Target sequence, from an MSP domain-containing protein of Thermoprotei: MGVPEISIERTRSGIRITNRSRDRVRIISVSLSYRYTVASTSSRSDQPYASRIGSEKSSLMRDLDPGSSIDIDFDLPEMLVSAEVVVERGKERHVVSRSFV

Starting binder, a 120-residue nanobody: QLQLVESGGGLVQAGGSMRLSCAASGTISGYAIGWHRQAPGKQRELVARIRGTRAYYDDSVKGRFTISRDNTKNTVYLQMNSLKVEDTAVYYCAASRKVFVIVPSDFAYWGQGTQVTVSS

Folding the sequences together gives this model.
Amino acid sequence: MGVPEISIERTRSGIRITNRSRDRVRIISVSLSYRYTVASTSSRSDQPYASRIGSEKSSLMRDLDPGSSIDIDFDLPEMLVSAEVVVERGKERHVVSRSFV
Amino acid sequence: QLQLVESGGGLVQAGGSMRLSCAASGTISGYAIGWHRQAPGKQRELVARIRGTRAYYDDSVKGRFTISRDNTKNTVYLQMNSLKVEDTAVYYCAASRKVFVIVPSDFAYWGQGTQVTVSS
Repeated sequence: MGVPEISIERTRSGIRITNRSRDRVRIISVSLSYRYTVASTSSRSDQPYASRIGSEKSSLMRDLDPGSSIDIDFDLPEMLVSAEVVVERGKERHVVSRSFV
Repeated sequence: QLQLVESGGGLVQAGGSMRLSCAASGTISGYAIGWHRQAPGKQRELVARIRGTRAYYDDSVKGRFTISRDNTKNTVYLQMNSLKVEDTAVYYCAASRKVFVIVPSDFAYWGQGTQVTVSS
């Protein structure tokens, strides 16, 4: 059994995860990597902000039937760098990743 | 340590409206604030979430519930309209510093809950 066909797409409000396989799967977790800005610790006026990469995980534990999708909100979808989804089919776990940059 | 206190629950007739409030002990800037509910014998579920100006709603409440925030009062509101018997639950306010929150386990700070009972 190969990796289940799972698509991960950026949407206007976040991402959409679709089970394109013929088997029911369980989405164990979703990890999103994203860019964000912080105020610079420098006192220089020509460098008021710094750019950072964050990564956060949610343990969904949600079943997904063949052909079905889950929409996941993210406040600034244009700042998404990548997504990583851990999916389980039967007793086997697989990692599916997508870069948005 | 952010503390949250819910208020506004009670008994309401089906088709009615109710507004819940979640008062925070400090600034809510930088937090995602979510309203969750738990009906008897069911798992707790996220109903609505707000971060900044963006709101998310569970499909079961879309078009009927509105989440909003007042940063000057450090308070988040849940306006519930067209209430149904299946909306009966304990409603919990919760907060997270995570940017990305979907399920109750993503939230770190919780209020005590307020009972909402919708009668037919």

The site lay mostly on the target's strands and adjoining loops. It combined a hydrophobic patch (Val30, Leu32, Tyr34, Leu60, Ile72, Phe74), a polar strand segment (Glu56, Lys57, Ser58) and an acidic pair (Asp73, Asp75). The binder's CDR3 covered the patch and the strand segment, while CDR2 faced the aspartates. Residues are numbered sequentially along each chain, not by an antibody scheme. All structures and effects on binding were predicted by computation; none was measured experimentally. Each round made changes to the baseline, the best binder up to that point.

Round 1 made the change Arg51→Tyr in CDR2, and predicted affinity fell. Arg51 had rested against target Asp75 and formed a salt bridge with it, whereas the variant could not be placed reliably on the target. A neutral ring cannot balance a carboxylate's charge, which probably contributed to the loss.

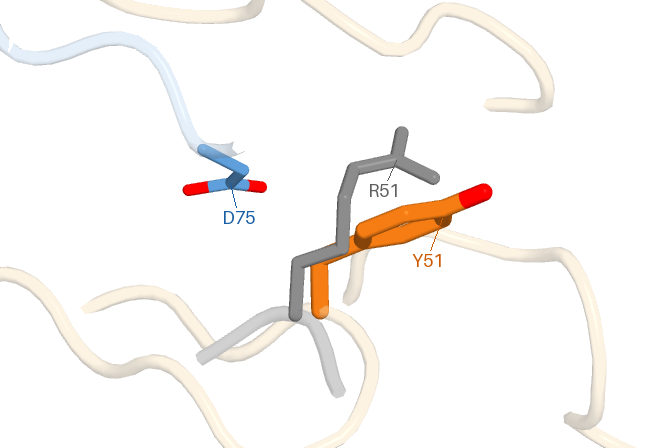
Arg51→Tyr beside target Asp75, with the old side chain in gray, the new one in orange and the target in blue. Throughout, dashed lines are the polar contacts of just the one model drawn; the text counts only contacts that most of the models share.

Round 2 tested Arg54→Tyr, also in CDR2. Predicted affinity rose, and the variant became the baseline. Arg54 had hydrogen-bonded to the backbone of target Phe74 and Asp75 and leaned on Asp75. Tyr54 gave up those bonds and lay against both Asp75 and Leu76. In this background, contact between the ring and the nonpolar leucine may have outweighed the lost bonds.

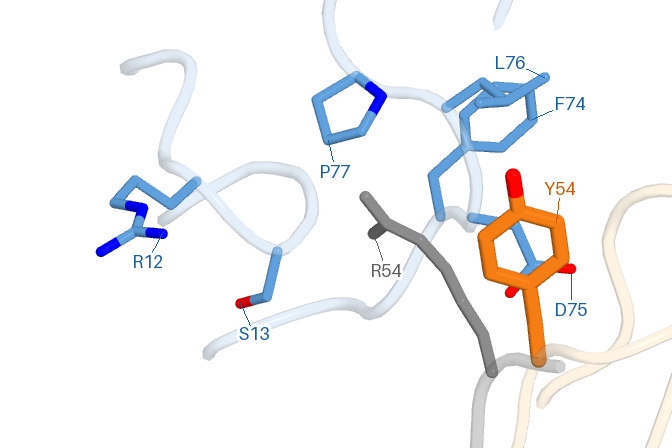
Arg54→Tyr with target Ser13, Phe74, Asp75, Leu76 and Pro77.

In round 3, Phe100→Ile in CDR3 was far inferior by the score. Phe100 had nestled among target Val30, Leu32, Ile72 and the Glu56–Ser58 segment, with a backbone hydrogen bond to Glu56. No dependable binding mode emerged for the variant. Isoleucine is also hydrophobic, so the position appeared to depend on size and shape as well.

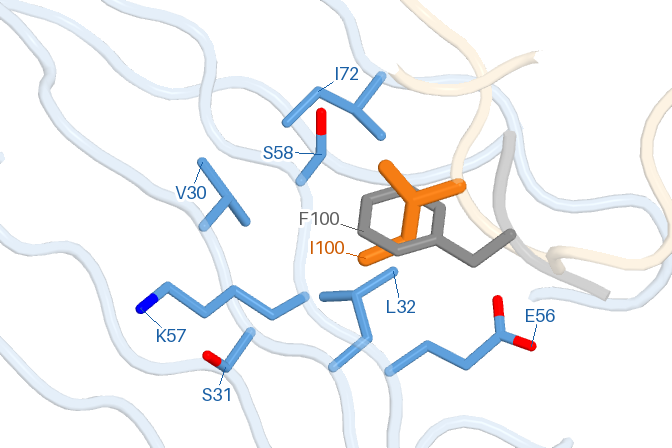
Phe100→Ile with target Val30, Leu32, Glu56, Ser58 and Ile72.

Round 4 introduced Phe100→His, and predicted affinity fell sharply. The binder's position on the target became uncertain. Histidine retains a flat ring, but one that is smaller and more polar, and probably ill suited to the aliphatic side chains that had surrounded Phe100.

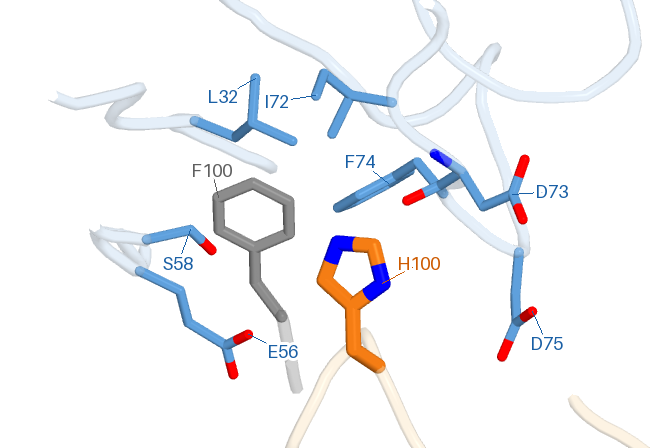
Phe100→His with target Leu32, Glu56, Ile72 and Phe74.

Phe100→Glu, in round 5, was far inferior by the score and yielded no well-defined complex. In the place of Phe100, a carboxylate would have to shed water beside hydrophobic residues and approach target Glu56, both likely penalties.

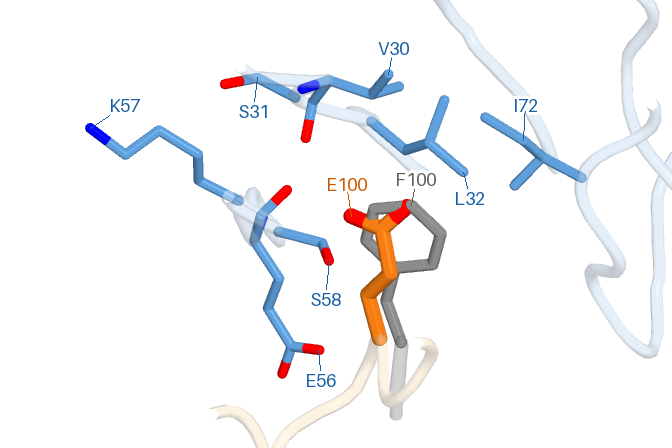
Phe100→Glu laid onto the baseline pose, with target Val30, Leu32, Glu56 and Ile72.

Round 6 combined Thr53→Gly and Tyr54→Arg in CDR2, and predicted affinity fell. Neither residue at position 53 kept in contact with the target. Arg54 exchanged the tyrosine's contacts with target Asp75 and Leu76 for a salt bridge to Asp73, contact with Ser13, and hydrogen bonds to the backbone of Ser13 and Phe74. These new bonds did not explain the decline, which could have reflected the missing ring, a loop loosened by glycine, or both.

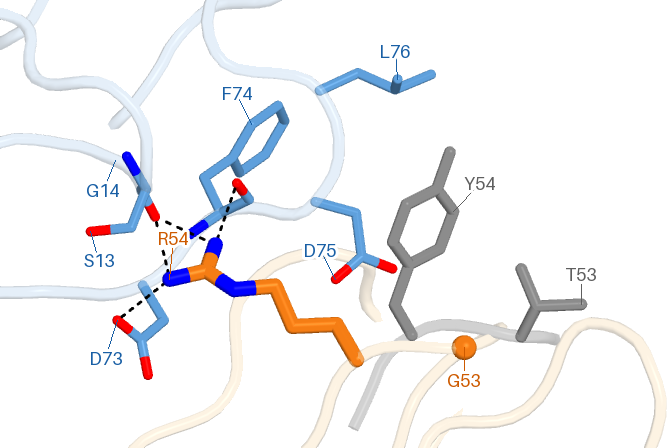
Thr53→Gly and Tyr54→Arg with target Ser13 and Asp73 through Leu76.

Round 7 paired Arg49→Lys in CDR2 with Lys98→Asn in CDR3; predicted affinity fell steeply. Arg49 had formed salt bridges with target Asp73 and Asp75, while Lys98 had lain along Glu56 and hydrogen-bonded to the Lys57 backbone. The variant had no reliable placement. Lysine may span the aspartates less well than arginine, and asparagine is short and uncharged, but the two effects could not be separated.

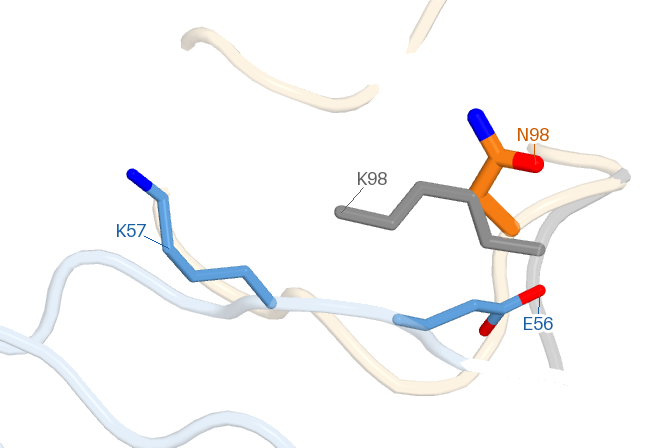
Lys98→Asn laid onto the baseline pose, with target Glu56 and Lys57.

In round 8, Arg51→Tyr with Phe100→His was far inferior by the score. The pair removed a salt bridge to target Asp75 and the phenyl ring on the hydrophobic patch, leaving the binding mode unresolved. Each change had already been unfavorable alone.

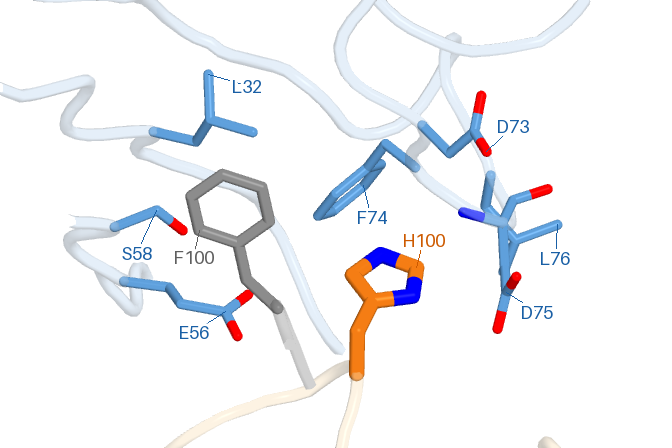
Phe100→His with target Leu32, Glu56, Ser58 and Phe74.

Round 9 applied Arg51→Tyr and Tyr54→Ile, and predicted affinity fell a long way. Both replaced residues had touched target Asp75, and Tyr54 had also reached Leu76. With no trustworthy structure for the variant, a weaker CDR2 hold on that loop could only be inferred.

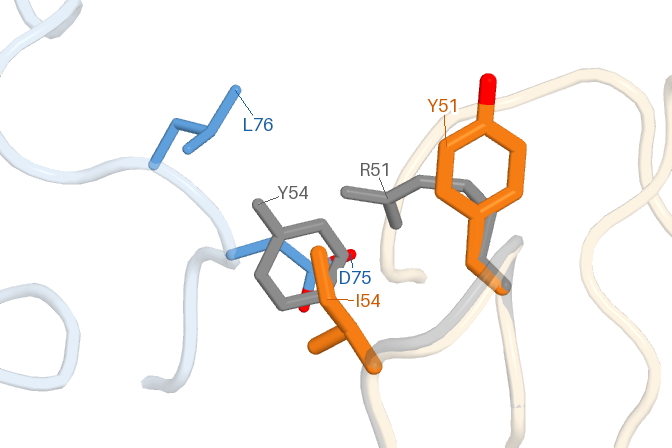
Arg51→Tyr and Tyr54→Ile laid onto the baseline pose, with target Asp75 and Leu76.

Arg49→Trp and Phe100→Ile followed in round 10 and were far inferior by the score. A bulky, neutral indole replaced a charged partner of target Asp73 and Asp75, and the complex could not be modelled with confidence. Because Ile100 alone had caused a large drop, the cost of tryptophan remained unknown.

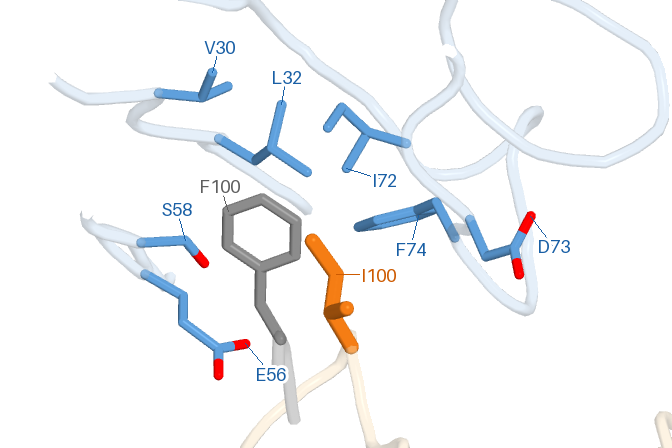
Phe100→Ile with target Val30, Leu32, Ile72 and Phe74.

Round 11 made two CDR3 changes, Lys98→Arg and Ile102→Val. Predicted affinity rose, and both joined Tyr54 in the baseline. Like the lysine, Arg98 lay against target Glu56 and hydrogen-bonded to the Lys57 backbone. The smaller Val102 still touched Ser58 but no longer reached Ile72. Arginine's broad charged group may suit the neighborhood of Glu56, but the contacts offered no clear reason for the gain, and neither change was tested alone.

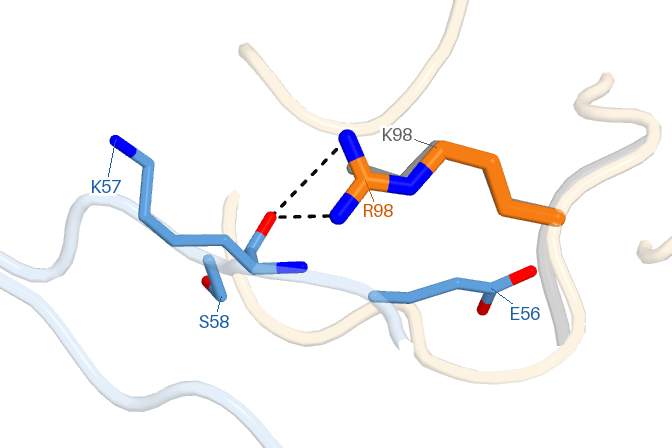
Lys98→Arg with target Glu56, Lys57 and Ser58.

Round 12 combined Tyr54→Arg in CDR2 with Val101→Leu in CDR3. The variant was superior by the score, and both changes were carried forward. In place of the ring's contacts with target Asp75 and Leu76, Arg54 formed salt bridges with Asp73 and Asp75 and hydrogen bonds to the backbone of Ser13 and Phe74. Leu101 only grazed Asp75, whereas Val101 had made no lasting contact.

Elsewhere, binder Arg98 gained a salt bridge to target Glu56, and binder Val99 settled against Asp75 with a hydrogen bond between their backbones. Designs with Arg54 had trailed those with Tyr54 in rounds 2 and 6, so its value seemed to depend on the rest of the binder. A subtly reseated CDR3 was one plausible explanation, though neither change could be credited individually.

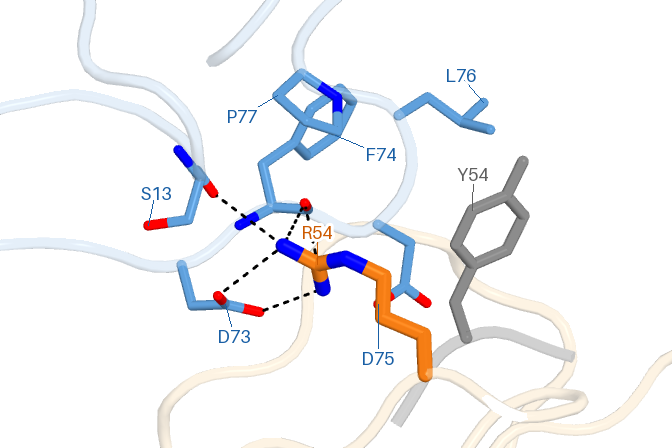
Tyr54→Arg with target Ser13, Asp73, Phe74, Asp75 and Leu76.

With Ala55→Pro in CDR2 and Phe100→Leu in round 13, predicted affinity fell. Position 55 made no consistent contact before or after. Leu100 kept the backbone hydrogen bond to target Glu56 and still met Leu32, Phe74 and the Glu56–Ser58 segment, but lost Val30 and Ile72. Binder Arg98 also lost its salt bridge to Glu56. Leucine seemed to fill the patch only partly, although proline may also have altered CDR2.

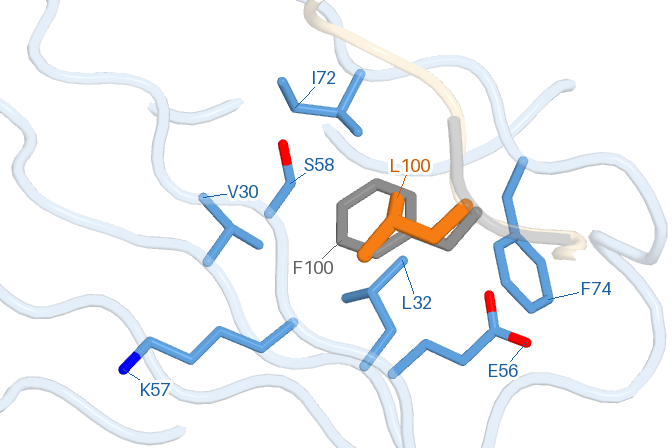
Phe100→Leu with target Val30, Leu32, Ile72 and Phe74.

Round 14 tested Arg49→Val with Arg98→Asn, which proved far inferior by the score. The arginines had supplied salt bridges to target Asp73 and Asp75 and to Glu56, respectively. No convincing complex remained, consistent with a need for long, positive side chains opposite one or both acidic regions.

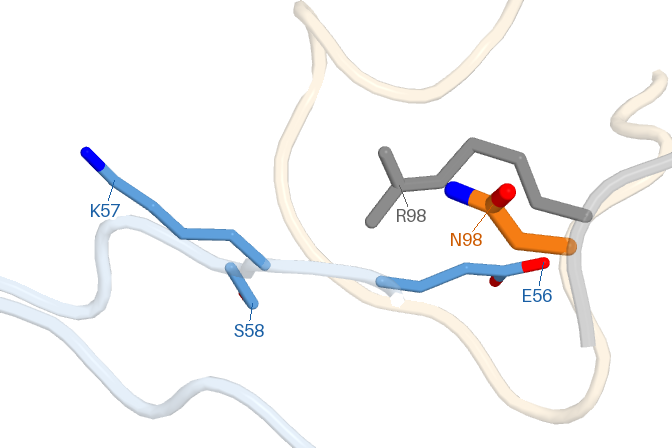
Arg98→Asn laid onto the baseline pose, with target Glu56, Lys57 and Ser58.

Round 15 introduced Phe100→Val and Leu101→Lys, and predicted affinity fell sharply. The variant's orientation was undetermined. Leu101 had only brushed target Asp75, whereas Phe100 had spanned the patch from Val30 to Phe74. The small, β-branched valine was therefore the likelier cause, echoing isoleucine, although an effect of the lysine was not excluded.

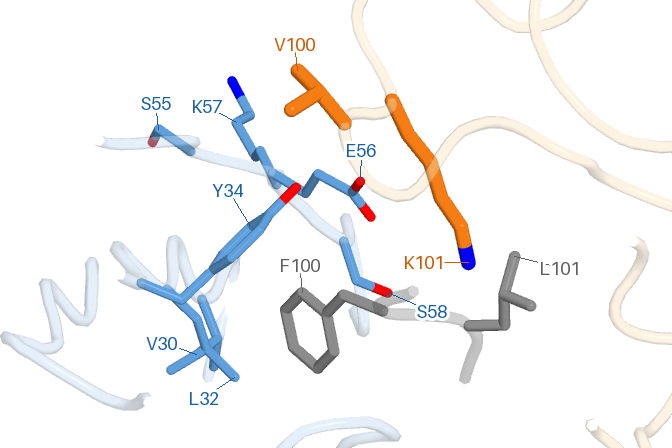
Phe100→Val and Leu101→Lys laid onto the baseline pose, with target Val30, Leu32, Tyr34 and Glu56.

In round 16, Phe100→Leu with Ala108→Asp, both in CDR3, was inferior by the score. Neither residue at position 108 engaged the target steadily. Leu100 again fell short of target Val30 and Ile72, binder Arg98 lost its salt bridge to Glu56, and binder Arg54 lost its hydrogen bond to the Phe74 backbone. The resemblance to round 13, despite a different accompanying change, pointed toward leucine as the shared cause.

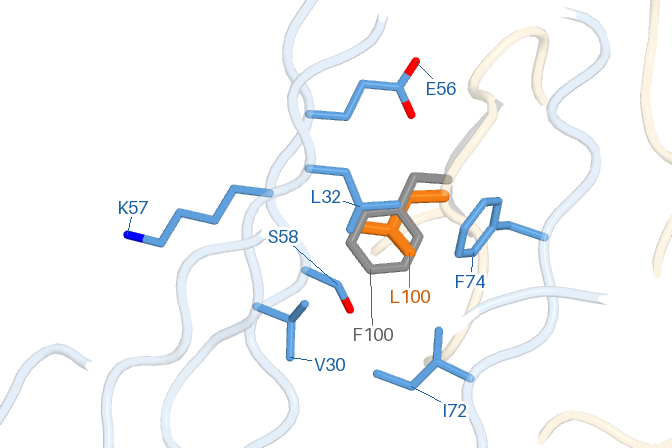
Phe100→Leu with target Val30, Leu32, Glu56 and Ile72.

Round 17 paired Arg98→Lys with Asp106→Pro in CDR3; predicted affinity fell steeply. Arg98 had formed a salt bridge with target Glu56, and Asp106 had sat against Ser58 and hydrogen-bonded to it. The variant could not be positioned with any certainty. Proline lacks a polar side chain and constrains the backbone, so it may have both broken the Ser58 bond and distorted the loop, adding to any cost of the lysine.

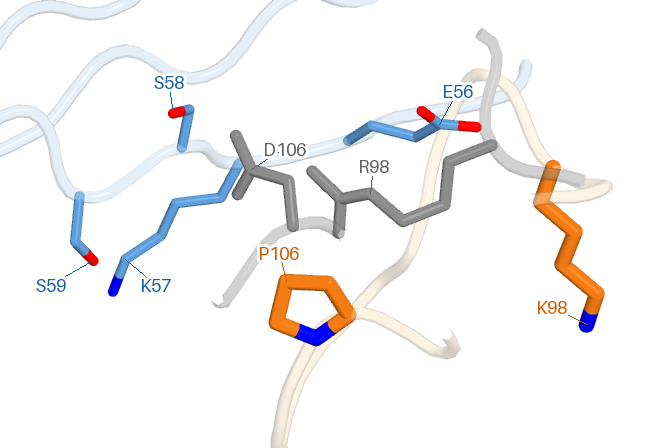
Arg98→Lys and Asp106→Pro laid onto the baseline pose, with target Glu56 through Ser59.

Arg98→Lys and Val99→Ala, in round 18, were far inferior by the score and gave no credible binding mode. Next to the Arg98 salt bridge, Val99 had fitted against target Tyr34, Phe74, Asp75 and Leu76, with backbone hydrogen bonds to Glu56 and Asp75. Alanine could in principle keep those bonds but offers much less nonpolar surface. That loss probably mattered, though it was not isolated from the change at position 98.

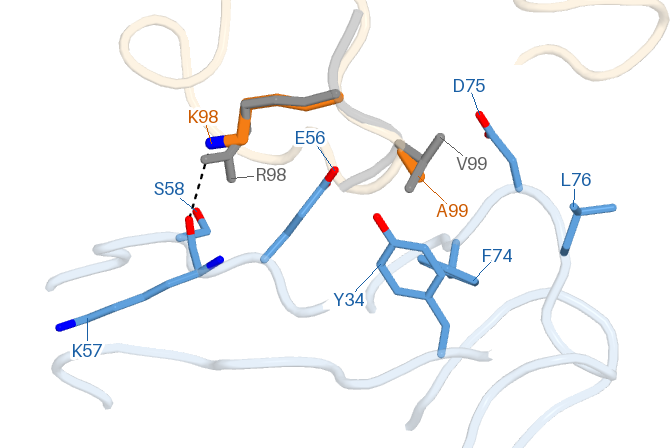
Arg98→Lys and Val99→Ala with target Tyr34, Glu56, Phe74, Asp75 and Leu76.

Round 19 applied Arg98→Lys and Asp106→Tyr, and predicted affinity fell by a wide margin. The complex was again poorly defined, perhaps because tyrosine was too bulky for the place Asp106 had held beside target Ser58. Lys98 had been accommodated in earlier baselines, which suggested a role for the accompanying changes in rounds 17 to 19, but it was common to all three and could have contributed.

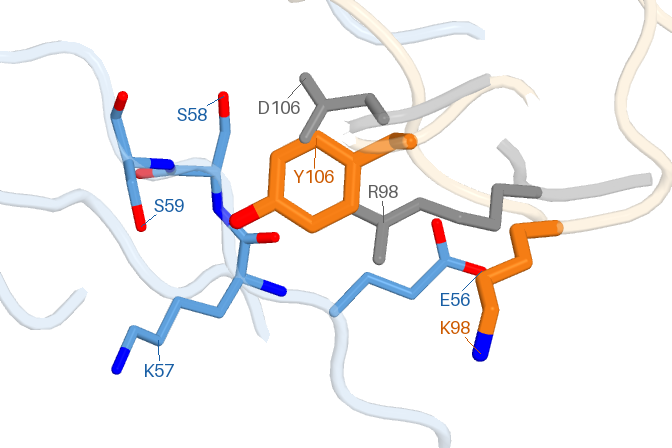
Arg98→Lys and Asp106→Tyr laid onto the baseline pose, with target Glu56 through Ser59.

The best design overall was that of round 12: QLQLVESGGGLVQAGGSMRLSCAASGTISGYAIGWHRQAPGKQRELVARIRGTRAYYDDSVKGRFTISRDNTKNTVYLQMNSLKVEDTAVYYCAASRRVFLVVPSDFAYWGQGTQVTVSS

It differed from the starting binder by Lys98→Arg, Val101→Leu and Ile102→Val, position 54 having returned to arginine. It was far superior to the start by the score, and its interface was predicted with confidence.

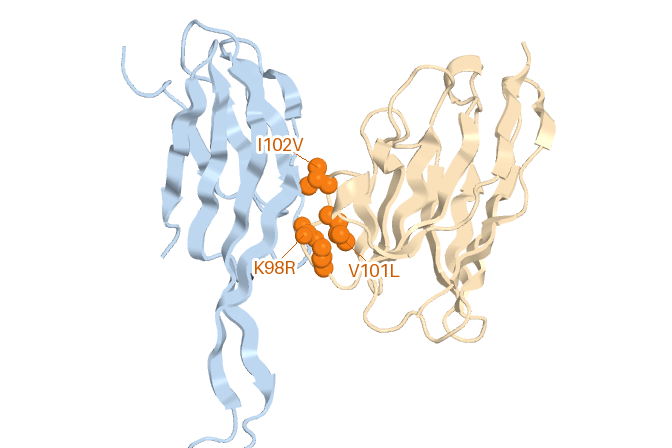
The whole final complex, with the target in pale blue, the binder in pale orange and the side chains that differ from the start as orange spheres.

Overall, the predictions favored a binder with a hydrophobic CDR3 anchor flanked by positive charge. Binder Phe100 reached across target Val30, Leu32, Ile72 and Phe74, Val99 covered Tyr34, Phe74 and Leu76, and both made backbone hydrogen bonds to Glu56. Binder arginines at 49, 51 and 54 engaged the Asp73–Asp75 pair, supported by Tyr56 against Asp73, although tyrosine was preferred at 54 in an earlier background. Along the target's polar strand, the favored arrangement placed binder Arg98 at Glu56, with a compact Val102 and a hydrogen-bonding Asp106 at Ser58.

The predictions disfavored smaller, polar or charged residues at binder position 100, where leucine variants lost least, and disfavored replacing Arg51 with tyrosine. On the less direct evidence of paired changes, they also argued against replacing Arg49 or Arg98, even with lysine, shrinking Val99, or putting proline or a bulky ring at position 106.